# A nanobody against a Flavobacterium META domain protein

The target is a META domain-containing protein from Flavobacterium: MKKVTLSLLTLALVSIGCNTAKKTTATASLEGTKWKLVELNGKPVSQTQMGKDVYLQLDAKDHRISGFSGCNGFGGTYTLKEGSRIELSQLMGTLMACPDLDTETAFLEVLRTVDNYNHNGKTLQLNKARMAPLAKFEAAK

The starting binder is a nanobody (VHH) of 115 residues: QVQLVESGGGLVQAGGSLRLSCAASGFTLEDATTAWYRQAPGKEREWVAAIDDDDSSTKYADSVKGRFTISRDNAKNTVYLQMNSLKPEDTAVYYCYVVHLKSYWGQGTQVTVSA

Predicted starting complex, target first:
Amino acid sequence: MKKVTLSLLTLALVSIGCNTAKKTTATASLEGTKWKLVELNGKPVSQTQMGKDVYLQLDAKDHRISGFSGCNGFGGTYTLKEGSRIELSQLMGTLMACPDLDTETAFLEVLRTVDNYNHNGKTLQLNKARMAPLAKFEAAK
Amino acid sequence: QVQLVESGGGLVQAGGSLRLSCAASGFTLEDATTAWYRQAPGKEREWVAAIDDDDSSTKYADSVKGRFTISRDNAKNTVYLQMNSLKPEDTAVYYCYVVHLKSYWGQGTQVTVSA
């Protein structure tokens, strides 16, 4: 008659439970964030001349898009619809002469073309239908 | 907060002149490119002229080149559009337009050129 019941006390099986939804810090919202362009039509984008980033920003207060397209500031209006749809309209620039005209022209053309987006709090993609993303952005600041 | 206030519009005979002003508050116009747009009844807004933020380079639409002059007075934080040799087709609401982090429009000033 012998028995030792050894209760294994695997007490601290702290699973590395990442249930707490990734971290609660620094999730950039679609609206209000300065979105720095990092890829356009599948090609990486760096700062333009004079060290300025190409970017856009959506302002929820007045539903305006604004940004810098390579040489010029630009602005317009946006509408968000269900299904991650976005419509950009009335895109107007300051239209000074531009040594980087190819980048500026391509970026504005993409903005006139896209109809939906995908974002995850750090990145934003602008798409047309189910095509590969036409523009990719990272949150700045 | 940024505000743009246009002034100087009015009624003028063809061949006449007007000077429009765009006074800014809430930021310094020298820090951004300023443009003038115009909108005639039933038409879309049309770019007219711009002045660069640092070297004061200027650019004009072909329809106004040689007649209109854009300038900036940094001490008054004001951009001007001098309009000479006005034509009836210059009749429009004229808007000051700036992008400095965000885009800003003025309220517009009416220019009417009678034949």

Residues are numbered sequentially along each chain, not by an antibody convention. All structures here are models, and every effect on binding comes from a computed assessment of the interface rather than from a measurement.

The site combines strands and loops. The target's strands supply the polar side chains of Y55, Q57, D59, R64 and S66, together with a glycine-rich stretch, G73 to G76, that includes F74. Its loops supply K52, D62, C71, N72 and a largely hydrophobic segment from M92 to A97.

In the starting model, the binder's framework residues Y37, R45 and W105 gather around target M92, and its W47 lies against target L95. CDR1 meets target T94 and M96, while CDR2 covers M96 and forms a salt bridge from binder D53 to target K52. CDR3 reaches across the strands. This design is the first baseline, and a variant that scores above the baseline replaces it.

## Trial 1: D54W

The CDR2 substitution D54W is predicted to be severely damaging. Binder D54 has no stable contact with the target, yet with tryptophan the complex can no longer be modelled with confidence. No lost contact explains this. A large aromatic group in place of a small, charged one may disturb the loop or crowd its surroundings.

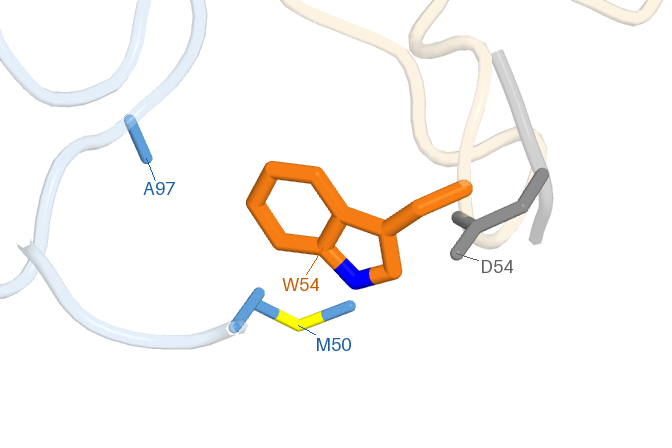
D54W is superimposed on the baseline pose near target M50 and A97, with the old side chain in gray, the new one in orange and target residues in blue. These views use one predicted model apiece and draw its polar contacts as dashes; the text follows the consensus of the predictions, so the two can differ.

## Trial 2: Y97D

With Y97D in CDR3, predicted affinity falls sharply. Binder Y97 rests against target M92, G93 and T94 and forms hydrogen bonds to the backbone of G75 and M92. The aspartate variant has no reliable binding pose. Aspartate is probably too short to fill the ring's place, and its charge would be costly to bury against backbone and methionine.

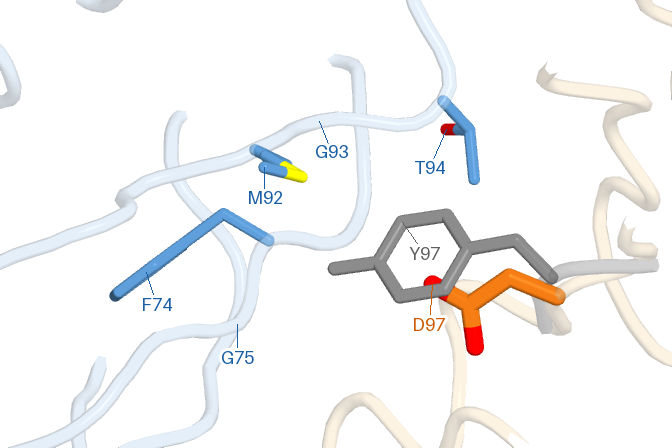
Y97D is overlaid on the baseline pose among target F74, G75, M92, G93 and T94.

## Trial 3: Y97H

Y97H also scores far below the baseline. The packing and hydrogen bonds of binder Y97 give way to an uncertain pose. Histidine keeps a flat ring, but a smaller and more polar one, which suggests that aromatic character alone is insufficient beside target M92 and G93.

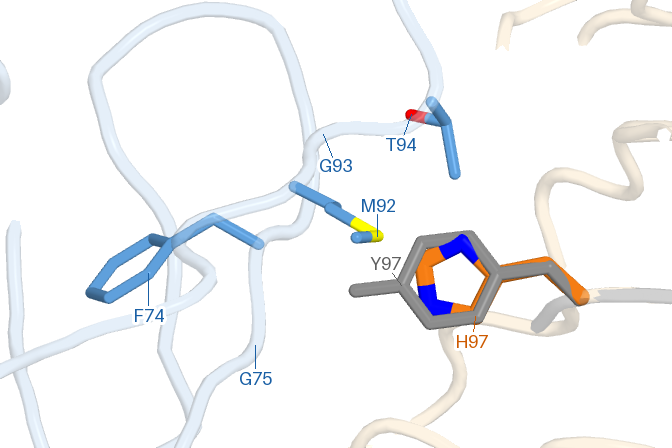
Y97H is placed on the baseline pose with target F74, G75, M92, G93 and T94.

## Trial 4: S57I and L101I

Together, S57I in CDR2 and L101I in CDR3 are predicted to weaken binding greatly. Binder S57 only grazes target M96, and binder L101 has marginal contact with target Y55, Q57 and S66. The variant cannot be confidently placed. Both substitutions introduce a branch next to the backbone, which might restrict the loops, but their effects cannot be separated.

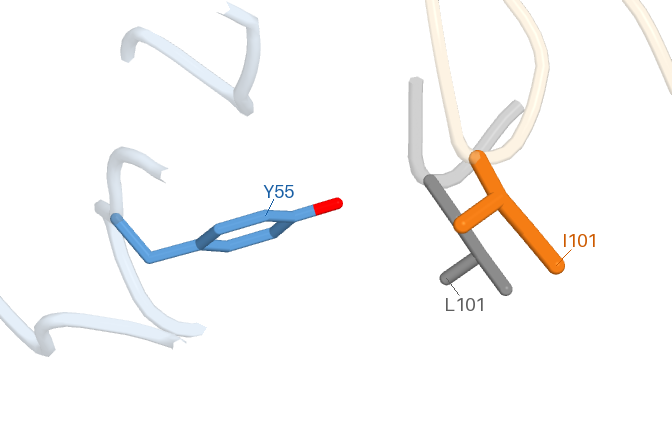
L101I is shown beside target Y55.

## Trial 5: V99Y

V99Y in CDR3 is predicted to impair binding severely. Binder V99 fits against target G73 and F74, whereas the tyrosine variant finds no dependable pose. Because glycine has no side chain, the binder can closely approach the target backbone here, and there may be no room for a phenol ring.

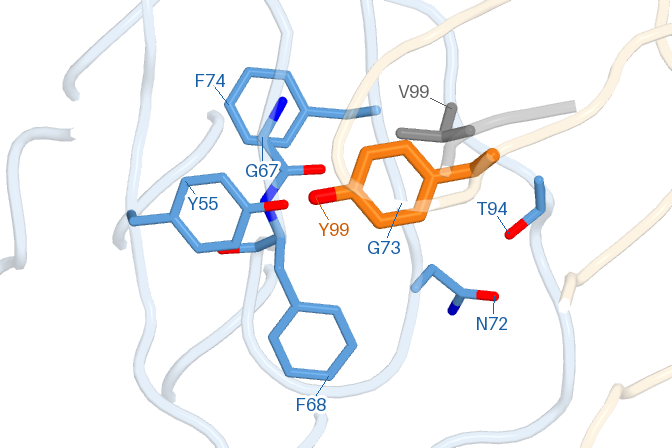
V99Y is overlaid on the baseline pose near target Y55, N72, G73, F74 and T94.

## Trial 6: A35N

Predicted affinity falls steeply with A35N in CDR1. The methyl group of binder A35 touches target T94, and with asparagine the binding arrangement becomes uncertain. A plausible reading is that this confined position has neither the space nor the hydrogen-bond partners for an amide.

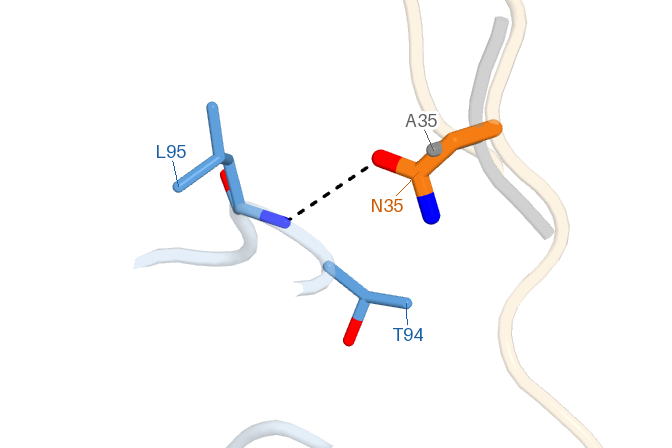
A35N is shown with target T94 and L95.

## Trial 7: D55G and V99R

The pairing of D55G in CDR2 with V99R in CDR3 scores far below the baseline. Binder D55 has no persistent target contact, while binder V99 lies on target G73 and F74. No trustworthy pose emerges for the variant. A long, charged arginine could fit poorly where tyrosine also fares badly, although added flexibility from the glycine may contribute.

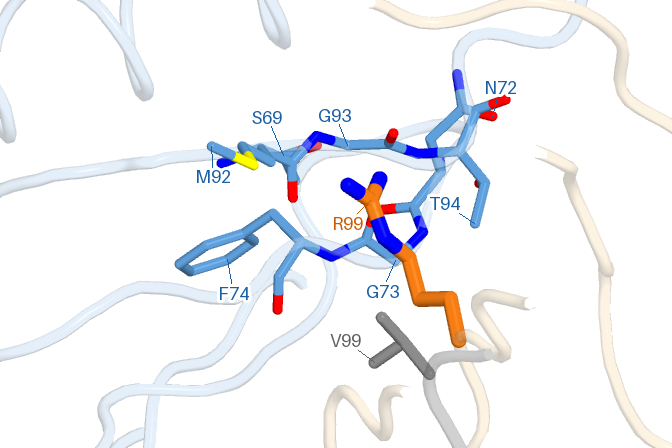
V99R is superimposed on the baseline pose near target N72, G73, F74 and T94.

## Trial 8: Y97F and L101G

The CDR3 substitutions Y97F and L101G are predicted to strengthen binding greatly, and both enter the baseline. Binder F97 gives up the tyrosine's hydrogen bonds but keeps its packing against target M92, G93 and T94 and adds F74. Binder G101 exchanges the leucine's glancing contacts for a backbone hydrogen bond to target Y55.

Set beside the aspartate and histidine variants, this suggests that position 97 depends more on a large hydrophobic ring than on hydrogen bonding. Glycine at 101 may let the loop backbone approach the strand. Neither substitution is tested alone, so the gain belongs to the pair.

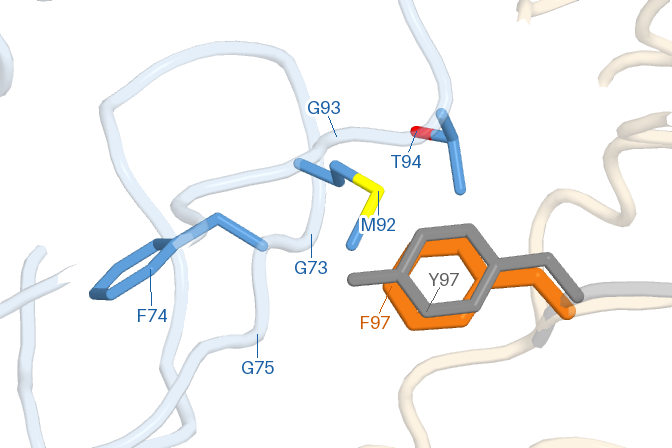
Y97F is shown among target G73, F74, G75, M92, G93 and T94.

## Trial 9: A50T

Against the new baseline, A50T in CDR2 is predicted to be highly damaging. Binder A50 sits against target M96, and the threonine variant lacks a well-defined pose. As at binder position 35, enlarging an alanine and making it more polar may spoil a close fit to the target loop.

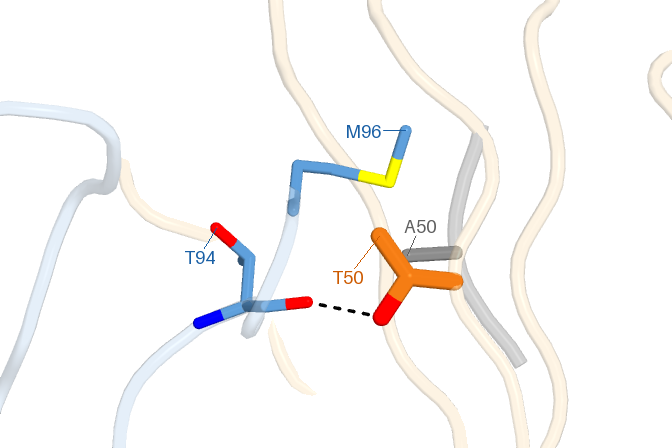
A50T is shown next to target T94 and M96.

## Trial 10: T34S

T34S in CDR1 produces a large fall in predicted affinity. Binder T34 makes no consistent target contact, but the serine variant cannot be positioned reliably. The contacts offer no explanation. The threonine's methyl group may help support the segment that presents binder residues 33 and 35 to target T94.

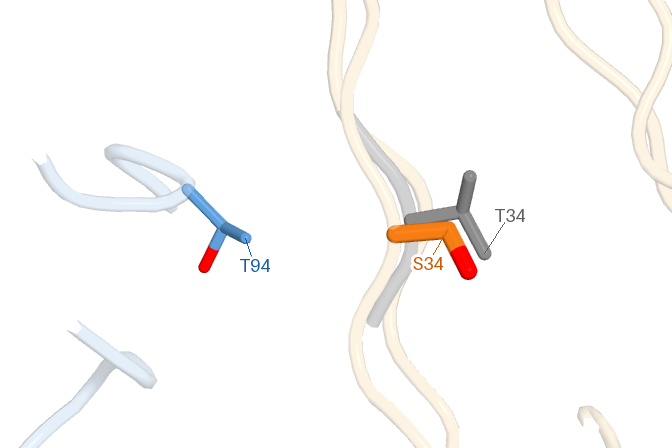
T34S is shown near target T94.

## Trial 11: S57Y

S57Y in CDR2 is predicted to weaken binding. Where binder S57 just brushes target M96, the tyrosine packs against it, and binder F97 gains contact with target G75. These additions do not account for the decline, and they show that more contact need not mean a better predicted interface.

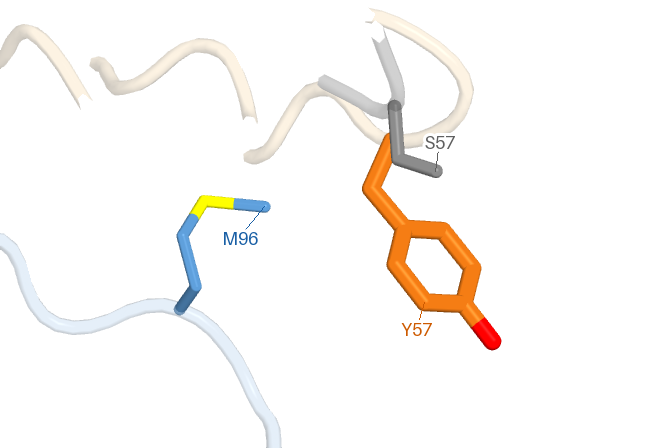
S57Y is shown beside target M96.

## Trial 12: T33Q

Predicted affinity rises with T33Q in CDR1, which joins Y97F and L101G in the baseline. Binder T33 offers only packing, against target T94 and M96. Glutamine still lies against T94, and it adds hydrogen bonds to that residue and to the backbone of target C71 and G73.

Its longer reach apparently brings an amide, both donor and acceptor, to polar groups beyond the range of threonine. The gain comes despite the loss of a hydrogen bond from binder K59 to the backbone of target L95.

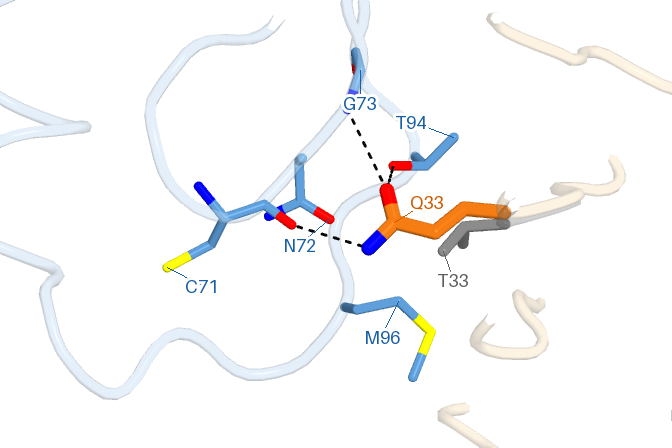
T33Q is shown with target C71, N72, G73, T94 and M96.

## Trial 13: S57Y with Q33 present

On the baseline containing Q33, S57Y is predicted to impair binding severely. Here the tyrosine, like the serine, hardly reaches target M96, while binder Q33 gains packing against target N72. Again the contacts leave the loss unexplained, though the ring adds bulk with little evident return.

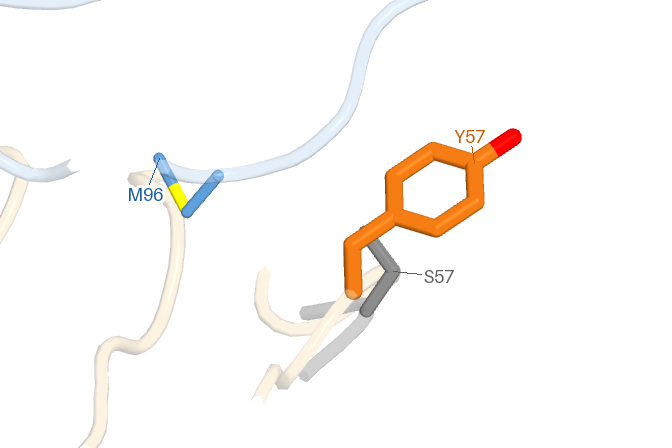
S57Y is shown near target M96 in the design carrying Q33.

## Trial 14: Q33S and D52K

Combining Q33S in CDR1 with D52K in CDR2 is predicted to be strongly damaging. Binder S33 still touches target T94 but loses the glutamine's hydrogen bonds to C71, G73 and T94. Binder K52 contacts target M96, as the aspartate does, and binder K59 recovers its hydrogen bond to the backbone of target L95.

The short serine's missing hydrogen bonds are a likely cause. However, the charge reversal could also matter, since it lies next to the salt bridge between binder D53 and target K52. The trial does not distinguish the two.

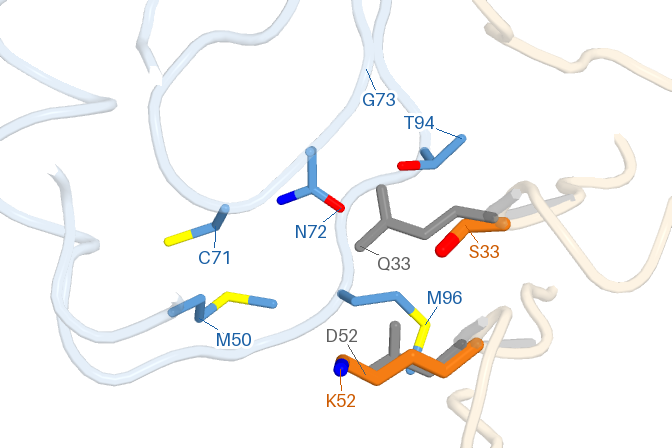
Q33S and D52K are shown with target M50, C71, N72, G73, T94 and M96.

## Trial 15: T34S with Q33 present

Repeated beside Q33, T34S scores below the baseline. Binder S34 makes faint contact with target T94, where the threonine has no lasting contact. The penalty is smaller than in trial 10, but its recurrence is consistent with a structural role for T34 within the nanobody.

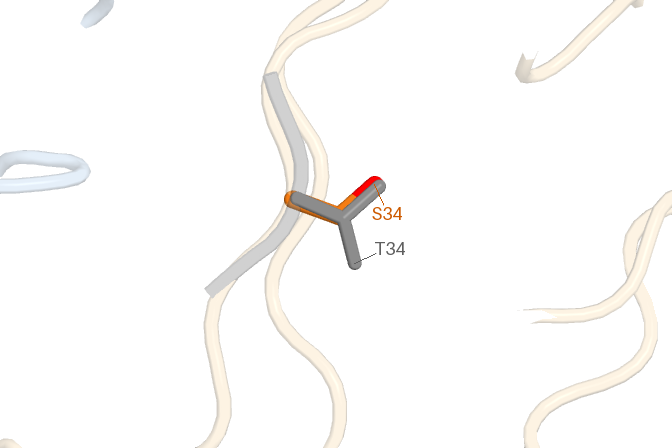
T34S is shown with no target residue close enough to be drawn.

## Trial 16: S103D

S103D in CDR3 is predicted to be advantageous and is carried into the baseline. Binder S103 forms hydrogen bonds with target R64 and S66. Aspartate trades these for a salt bridge with R64 and packing against target R64, S66 and G75. A short carboxylate probably complements the arginine better than a neutral hydroxyl does. The contrast with Y97D is instructive, because here the new charge has a partner.

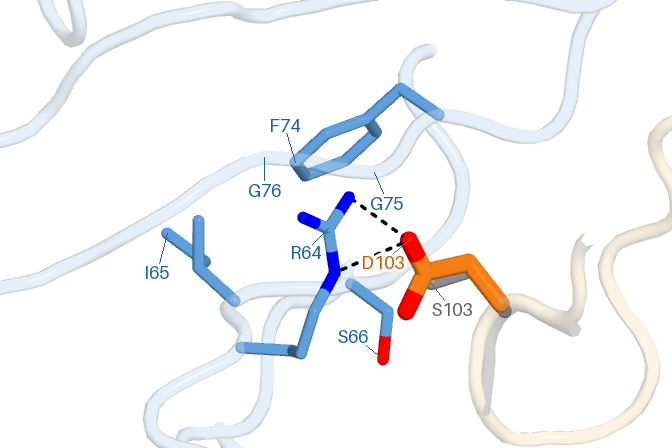
S103D is shown with target R64, I65, S66, F74, G75 and G76.

## Trial 17: S57Y with Q33 and D103 present

Predicted affinity falls when S57Y is added to this baseline. Both serine and tyrosine merely skim target M96, so the contacts give no clear cause. Tyrosine scores below serine in three backgrounds, which points to a local preference, perhaps for a small polar residue in this part of CDR2.

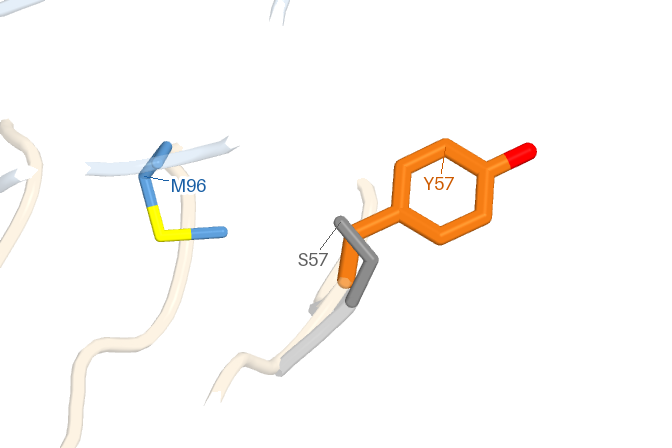
S57Y is shown near target M96 in the design carrying Q33 and D103.

## The final design

The best design is that of trial 16, with T33Q, Y97F, L101G and S103D: QVQLVESGGGLVQAGGSLRLSCAASGFTLEDAQTAWYRQAPGKEREWVAAIDDDDSSTKYADSVKGRFTISRDNAKNTVYLQMNSLKPEDTAVYYCFVVHGKDYWGQGTQVTVSA

It scores far above the starting nanobody, and its interface is modelled with confidence.

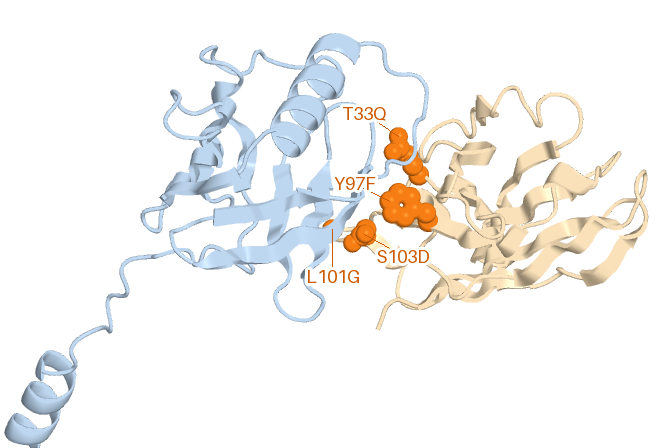
The final complex is shown with the target in pale blue, the binder in pale orange and the side chains that differ from the start as orange spheres.

## What the target wants from a binder

The predictions favor close packing around the target loop from M92 to M96. Binder Y37, R45, F97 and W105 surround target M92, binder W47 covers target L95, and binder A50, D52 and K59 meet target M96. Binder Y37 and W47 also form hydrogen bonds to the loop's backbone, although the framework positions are untested. A large hydrophobic ring is preferred at binder position 97, with compact side chains at A35, A50 and V99.

The favored polar groups each have a partner within reach. Glutamine at binder position 33 links target T94 with the backbone of C71 and G73. Glycine at binder position 101, favored together with F97, offers its backbone to target Y55. Charges are matched, with binder D103 against target R64, binder D53 against target K52, and binder K102 against target D59 and D62.

The predictions argue against aspartate or histidine at binder position 97, larger and more polar residues at 35, 50 and 99, and tyrosine at 57. They also favor keeping binder T34 and D54, since a residue that makes no steady contact with the target is not necessarily free to change.